# A Nanobody Against a Bacterial Nucleotidyl Transferase Domain Protein

The surface this nanobody covers is formed by two helical stretches of its target, a bacterial polymerase nucleotidyl transferase domain-containing protein. One mixes small and aromatic side chains with charged ones, and the other carries a cluster of acidic residues. Nothing here was measured: every structure and every effect on binding is a computed prediction.

The target sequence: MEQKEILEGLRVYKKRFSKQYGILDIGVFGSVARGDYDNESDVDIVVRLQKQDLFLLAGLKYDLEETFHRSIDIVAYRDTMNPFLKKRIDREAVYV

The starting nanobody: QVQLQESGGGLVQPGGSLRLSCAASGFTSSIRAMSWVRQAPGEGREWVSGIHVGRGYTDYADSVKGRFTIARDNVKNTLYLLMDSLKSDDTAVYYCAKVRNPLYFDKEGYFDSWGQGTQVTVSS

Predicted complex (target, then binder):
């Protein structure tokens, strides 16, 4: 699955579910964002939410795995997140 | 496998209403999204409406928005299409389909099971 297909899927997902789930922004980071992944790699997703909710994150992970047929690593963007991860996301993320 | 059976078609006057049903049987727990598609005589297939089973999200083709309503009874595994304010342009065979990727229920390339269709005829 190419980067363009993943980004388009995220764009459709955001359009359809952002109101229901309170999604302010969603994007890819890591190998997919850099364009250097293979079909076996996990897809790293960052999401900015109106309210932090671990059940919602689990639901988003499930929905995106169903859509992409790939393992999804999903994180909520927070000012207090791991500083190395935050720096990586700030540098790499491609938002839809 | 999933088997789909449409019913409820018929002859109706313009402005009238019909309710189509699509009963699902077999491995129904695999159903994540469903759609209605129609085909008028001599024309290609037109996507009409879809529903995301788990999330309840629905969408409609512009040609039927405000007139048609899609709904699903999860207990009976039955999909419905409530059609109001019918026009002659709505005359077609209506099919229900199972969608293998629920995000793309408006893309026929993702449909993997089809019913046999039910005829709707709106007489002028």
């Amino acid at each position: 699955m190419e980067q363009k297909e993943i980004l388009e899927g995220l764009r459709v997902y955001k359009k359809r579910f952002s109101k229901q789930y309170g999604i302010l922004d969603i994007g890819v980071f890591g190998s997919v964002a850099r364009g250097d992944y293979d079909n076996e790699s996990d897809v790293d997703i960052v999401v900015r939410l109106q309210k932090q909710d671990l059940f919602l994150l689990a639901g988003l992970k499930y929905d995106l795995e169903e859509t992409f047929h790939r393992s999804i690593d999903i994180v909520a963007y927070r000012d207090t997140m791991n500083p190395f991860l935050k720096k990586r996301i700030d540098r790499e993320a491609v938002y839809v | 496998q999933v088997q789909l059976q449409e019913s409820g078609g018929g002859l109706v006057q313009p402005g009238g209403s019909l309710r189509l049903s699509c009963a699902a049987s077999g491995f129904t727990s695999s159903i994540r999204a469903m759609s209605w598609v129609r085909q008028a005589p001599g024309e290609g297939r037109e996507w009409v409406s879809g529903i995301h089973v788990g999330r309840g999200y629905t969408d409609y083709a512009d040609s039927v928005k405000g007139r048609f309503t899609i709904a699903r009874d999860n207990v009976k595994n039955t999909l419905y299409l409530l059609m109001d304010s019918l026009k002659s342009d709505d005359t077609a065979v209506y099919y229900c389909a199972k969608v293998r990727n629920p995000l793309y229920f408006d893309k026929e390339g993702y449909f993997d099971s089809w019913g046999q269709g039910t005829q709707v005829t709106v007489s002028s």

Residues are numbered sequentially along each chain, without an antibody numbering scheme. Each step is compared with the parent sequence, meaning the best design up to that point.

## Around target Glu8 and Phe17

Binder Lys107, in CDR3, has no steady contact with the target. What's the binding verdict on Lys107Arg? Favorable: stronger binding is predicted. Arg107 forms a salt bridge with target Glu8, probably because its longer reach and broad guanidinium group engage the carboxylate more readily than lysine can. The change joins the parent sequence.

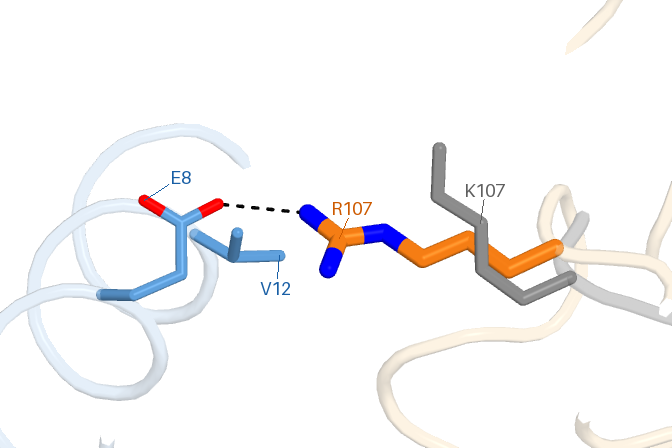
Lys107Arg beside target Glu8 and Val12, with the old side chain in gray, the new one in orange and target residues in blue. Only one of the repeated predictions is pictured each time, with dashes for its possible hydrogen bonds; only those that persist from model to model count as bonds in the text.

In CDR2, binder His52 rests against target Phe17. True or false: His52Asp changes binding very little? False; predicted binding deteriorates sharply, and His52 stays. The variant cannot be placed reliably on the target, so we have no new contacts to inspect. A short, charged aspartate is presumably a poor replacement for a ring lying against another ring.

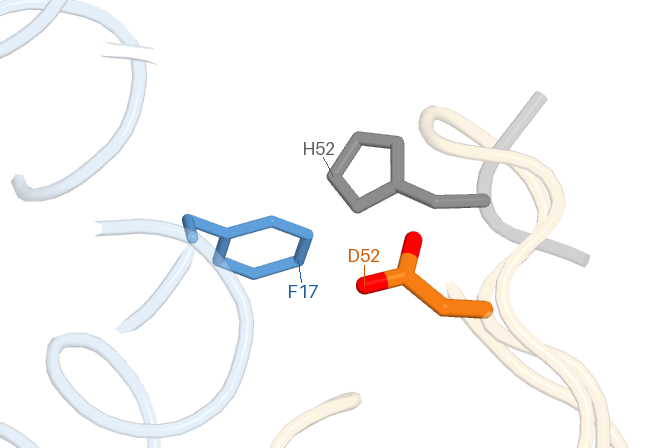
His52Asp beside target Phe17.

## CDR1 and target Glu66

Binder Ala33 sits in CDR1 and makes no lasting contact with the target. Is Ala33Gly likely to harm binding? No, it is predicted to help, and it is carried forward. Glycine has no target partner either, but binder Tyr104 now lies against target Thr67. Removing a methyl group may let the loops settle differently, although the contacts do not establish this.

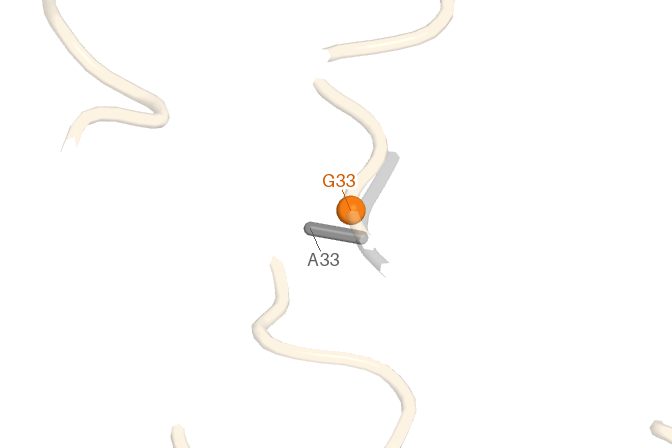
Ala33Gly, with no target residue close enough to draw.

Next door, binder Arg32 forms a salt bridge with target Glu66. What's the verdict on Arg32Lys? Indifferent: no real change in predicted binding, and the parent sequence keeps arginine. Lys32 only grazes Glu66, which suggests that a positive charge nearby can serve without a close salt bridge.

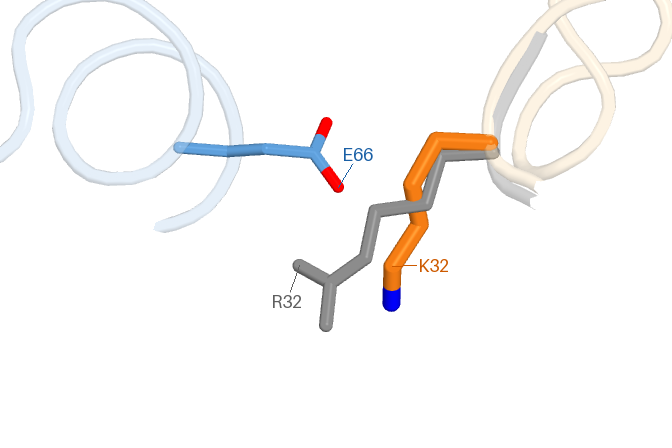
Arg32Lys beside target Glu66.

Take the same arginine, still paired with target Glu66. True or false: Arg32Ser makes little difference? False; modelled binding is far weaker, and the change is dropped. Ser32 finds no steady partner, and binder Tyr104 loses its contact with target Thr67. Serine lacks the length and the charge that lysine preserved, and either could matter.

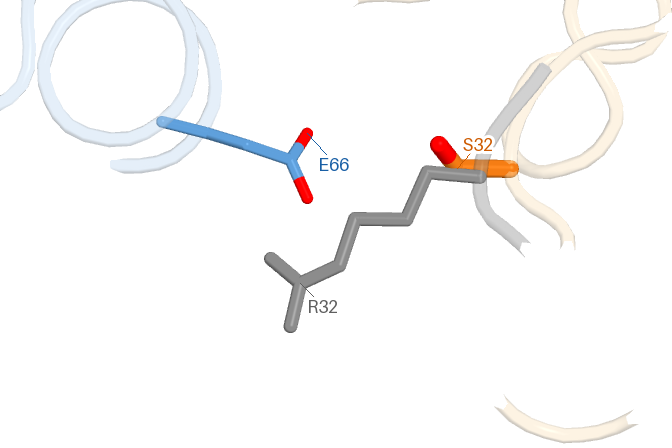
Arg32Ser beside target Glu66.

## CDR2 and CDR3 across the helices

Binder His52 touches target Phe17. In CDR3, Leu103 nestles among target Gly9, Val12, Tyr13 and Thr67 and makes a backbone hydrogen bond to Arg16, while binder Tyr104 covers target Val12 and Thr67. Is His52Tyr/Leu103Val/Tyr104Thr likely to be harmful? Yes, the predicted harm is large, and the parent sequence stands. No dependable binding arrangement emerges. Shorter CDR3 side chains may leave the nonpolar patch underfilled, and tyrosine may crowd position 52, but this step cannot separate the effects.

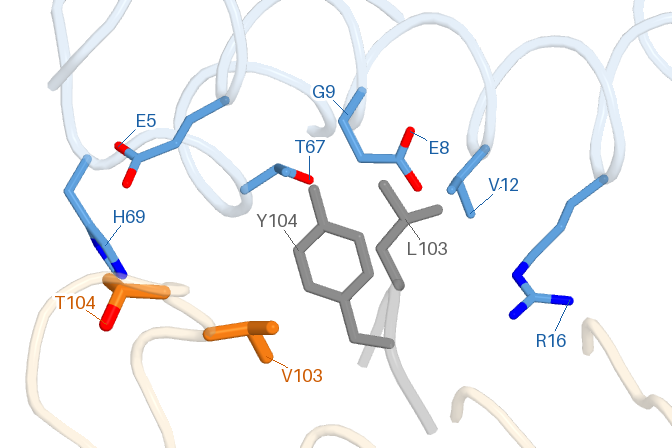
Leu103Val and Tyr104Thr laid onto the parent's pose, with target Glu5, Glu8, Gly9, Val12, Arg16, Thr67 and His69.

Also in CDR3, binder Pro102 sits against target Glu66. Binder Phe105 leans on target Arg16, with which binder Asp106 forms a salt bridge. What's the verdict on Pro102Leu/Phe105Tyr/Asp106Thr? Unfavorable: much weaker binding is predicted, so none of these changes is kept. The complex is too uncertain to read. Losing proline's rigidity and aspartate's charge could both cost something, though no single change can be blamed.

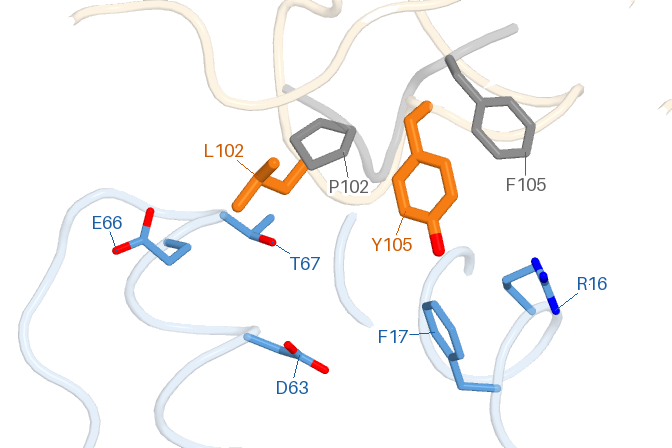
Pro102Leu and Phe105Tyr with target Arg16, Phe17, Asp63, Glu66 and Thr67.

Binder Tyr57, in CDR2, lies across target Arg16 and Phe17. True or false: Tyr57Leu leaves binding much as it was? False; computed binding weakens, and tyrosine stays. Leu57 touches the same residues, so the contacts alone do not explain the loss. Perhaps a flat ring fits against guanidinium and phenyl groups better than a branched chain does.

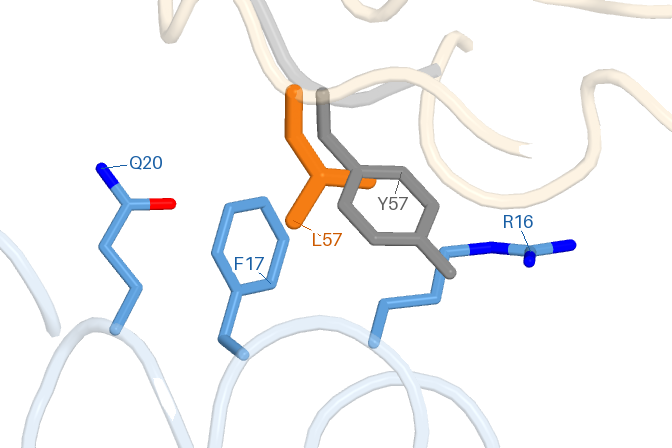
Tyr57Leu with target Arg16, Phe17 and Gln20.

## Target Arg16, Glu66 and their surroundings

Recall that binder Arg32 pairs with target Glu66, binder Tyr57 meets target Arg16 and Phe17, and binder Phe105 also meets Arg16. Is Arg32Lys/Tyr57Leu/Phe105Arg likely to hurt binding? Yes, severely, according to the prediction, and it is set aside. The nanobody has no well-defined position on the target. On their own, the first change was neutral and the second cost less than this. An arginine at 105 might repel Arg16, but the combination could also be responsible.

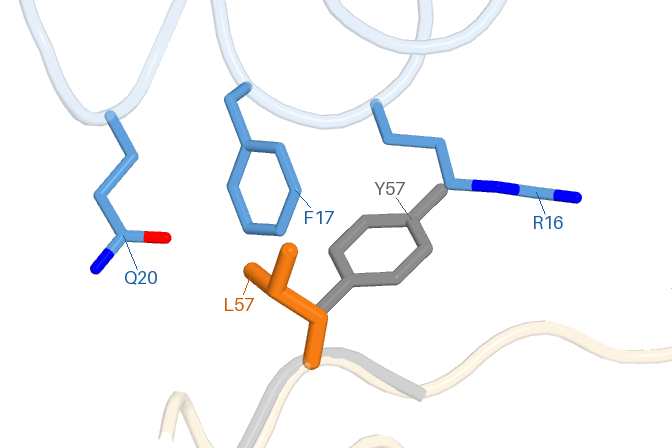
Tyr57Leu from the combined variant, laid onto the parent's pose, with target Arg16, Phe17 and Gln20.

Now consider the salt bridges from binder Arg32 to target Glu66 and from binder Asp106 to target Arg16, along with the binder's Tyr57 ring on target Arg16 and Phe17. What's the verdict on Arg32Asn/Tyr57Glu/Asp106Trp? Unfavorable: predicted binding falls steeply, and the parent sequence is unchanged. There is no trustworthy structure to examine. Both bridging charges and the tyrosine ring go at once, which plausibly removes too much support.

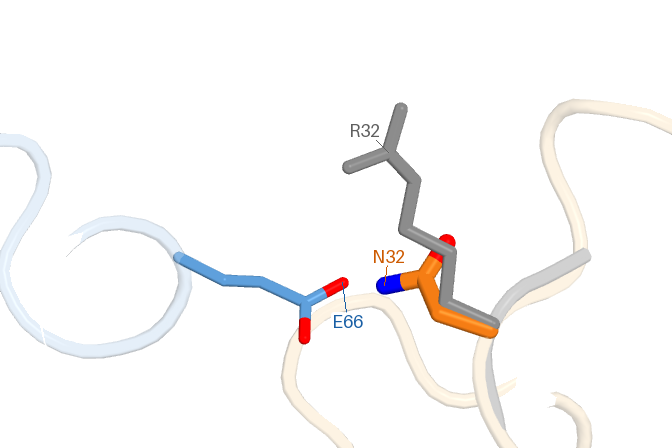
Arg32Asn laid onto the parent's pose, beside target Glu66.

Binder Leu103 is surrounded by target Gly9, Val12, Tyr13 and Thr67, with its backbone hydrogen-bonded to Arg16. True or false: Leu103Arg has little effect? False; binding is predicted to be far worse, and leucine is retained. No convincing complex forms. The likely difficulty is forcing a long, charged side chain into a largely nonpolar hollow close to target Arg16.

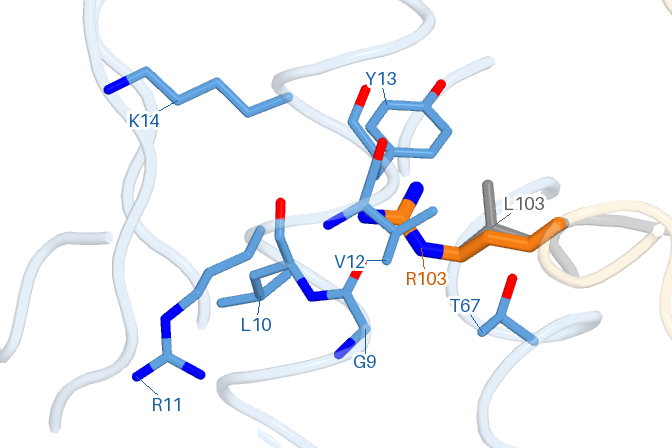
Leu103Arg laid onto the parent's pose, with target Gly9 through Lys14 and Thr67.

Return to binder Arg32 and its bridge to target Glu66. Is Arg32Tyr likely to be harmful? Yes, a large loss is predicted, and the change is discarded. The variant's placement is unresolved. Tyrosine is big and can donate a hydrogen bond, but those properties apparently cannot replace a flexible, positively charged side chain.

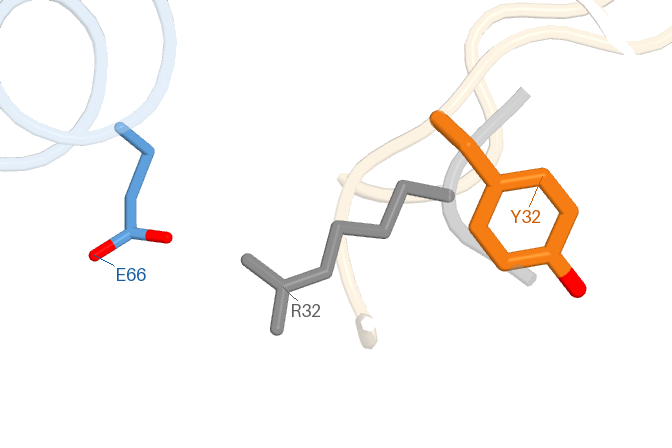
Arg32Tyr beside target Glu66.

And what's the verdict on Arg32Ile, which gives target Glu66 a branched hydrocarbon in place of its salt-bridge partner? Unfavorable: much weaker modelled binding, so arginine remains. Ile32 does rest against Glu66, but binder Pro102 loses touch with that residue, as binder Tyr104 does with target Thr67. Together with the lysine, serine and tyrosine results, this suggests that charge matters more here than contact alone.

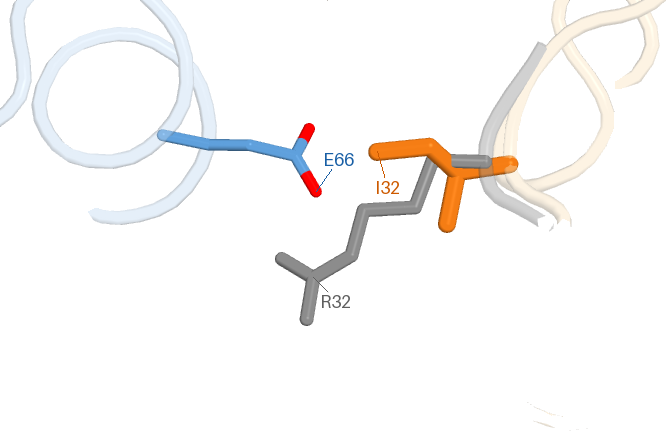
Arg32Ile beside target Glu66.

In CDR3, binder Asn101 makes a hydrogen bond to the backbone of target Thr67. True or false: Asn101Leu changes binding very little? False; predicted binding declines, and asparagine stays. Leu101 merely brushes target Glu66, Thr67 and His69. Binder Leu103 also comes away from Thr67, and the parent's salt bridge between binder Asp59 and target Arg16 disappears. Leucine's side chain cannot supply the hydrogen bond, which may help seat the whole loop.

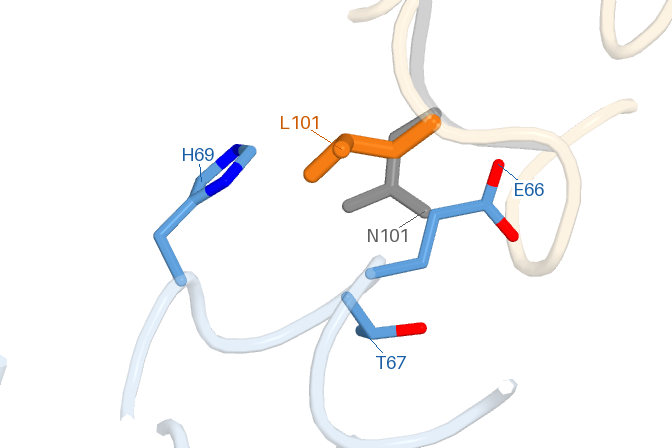
Asn101Leu with target Glu66, Thr67 and His69.

## Target Asp63 and the wider interface

Binder Arg32 bridges to target Glu66, while binder Gly54 in CDR2 and Arg100 in CDR3 have no steady target partners. Is Arg32Lys/Gly54Arg/Arg100Thr likely to harm binding? No, it is predicted to be beneficial, and all three changes enter the parent sequence. Lys32 only skims Glu66, and Thr100 makes no lasting contact. Arg54, however, lies along target Tyr62 and forms salt bridges with Asp63 and Glu66, while binder Arg55 gains packing against target Tyr21. A new positive charge at this acidic patch is an attractive explanation, but neither Gly54Arg nor Arg100Thr is tested alone, so the credit belongs to the set.

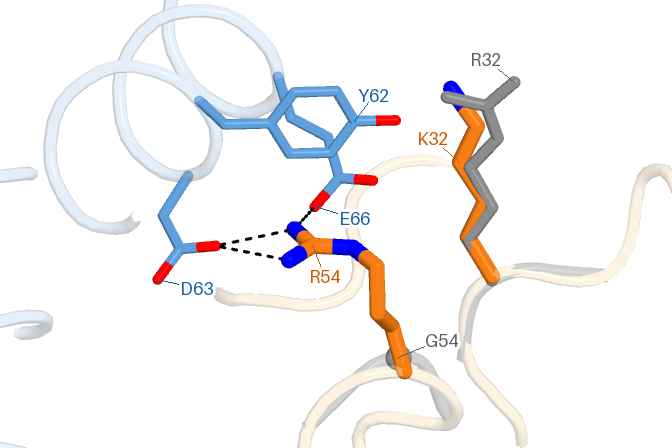
Gly54Arg and Arg32Lys with target Tyr62, Asp63 and Glu66.

Binder Arg55 now rests on target Phe17 and Tyr21, hydrogen-bonds to Tyr21 and the Gly59 backbone, and pairs with Asp63. Binder Leu103 keeps its hollow and also reaches target Phe17, and binder Arg107 pairs with target Glu8. What's the verdict on Arg55Met/Leu103Tyr/Arg107Met? Unfavorable: far weaker binding is expected, and the parent sequence stands. The prediction settles on no clear arrangement. Methionine cannot form either salt bridge and tyrosine may overfill the hollow, but their shares of the loss are unknown.

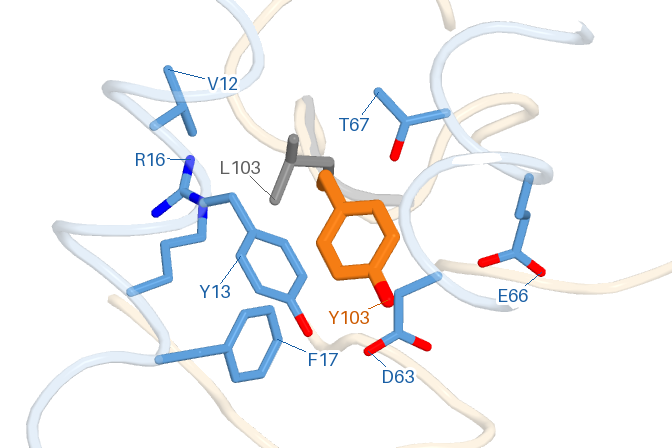
Leu103Tyr laid onto the parent's pose, with target Val12, Tyr13, Arg16, Phe17, Asp63, Glu66 and Thr67.

## The whole interface

The best design overall carries Arg32Lys/Ala33Gly/Gly54Arg/Arg100Thr/Lys107Arg. It is predicted to bind far better than the starting nanobody, and its interface is modelled with confidence.

Its sequence: QVQLQESGGGLVQPGGSLRLSCAASGFTSSIKGMSWVRQAPGEGREWVSGIHVRRGYTDYADSVKGRFTIARDNVKNTLYLLMDSLKSDDTAVYYCAKVTNPLYFDREGYFDSWGQGTQVTVSS

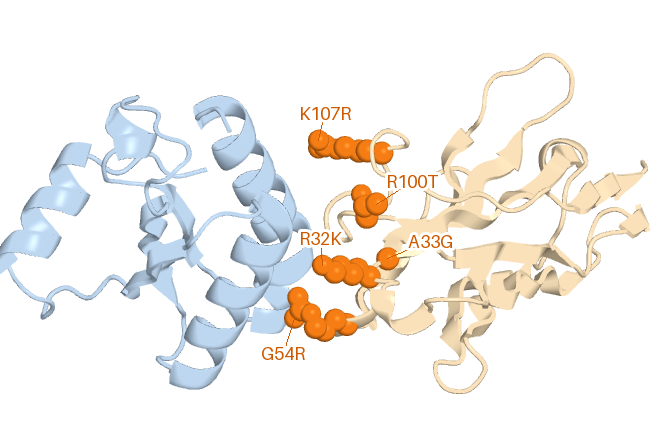
The final complex, with the target in pale blue, the binder in pale orange and side chains that differ from the start as orange spheres.

So what does this target want from a binder? At the center, the predictions favor leucine at binder position 103, in the hollow around target Gly9, Val12 and Tyr13, and rings at binder positions 52 and 57, histidine and tyrosine, against target Phe17. They also favor binder Asn101, with its hydrogen bond to the target backbone. The best design retains Arg55, Pro102, Tyr104, Phe105 and Asp106 as well, although these are changed only in groups and their individual worth is uncertain.

Around that center, the predictions favor complementary charge: arginine at binder position 107 for target Glu8, arginine or lysine at binder position 32 near target Glu66, and, as part of a combined change, binder Arg54 facing target Asp63 and Glu66. Glycine at binder position 33 seems to help indirectly. They disfavor an uncharged residue at 32, aspartate at 52, arginine at 103, and leucine in place of either the ring at 57 or the amide at 101.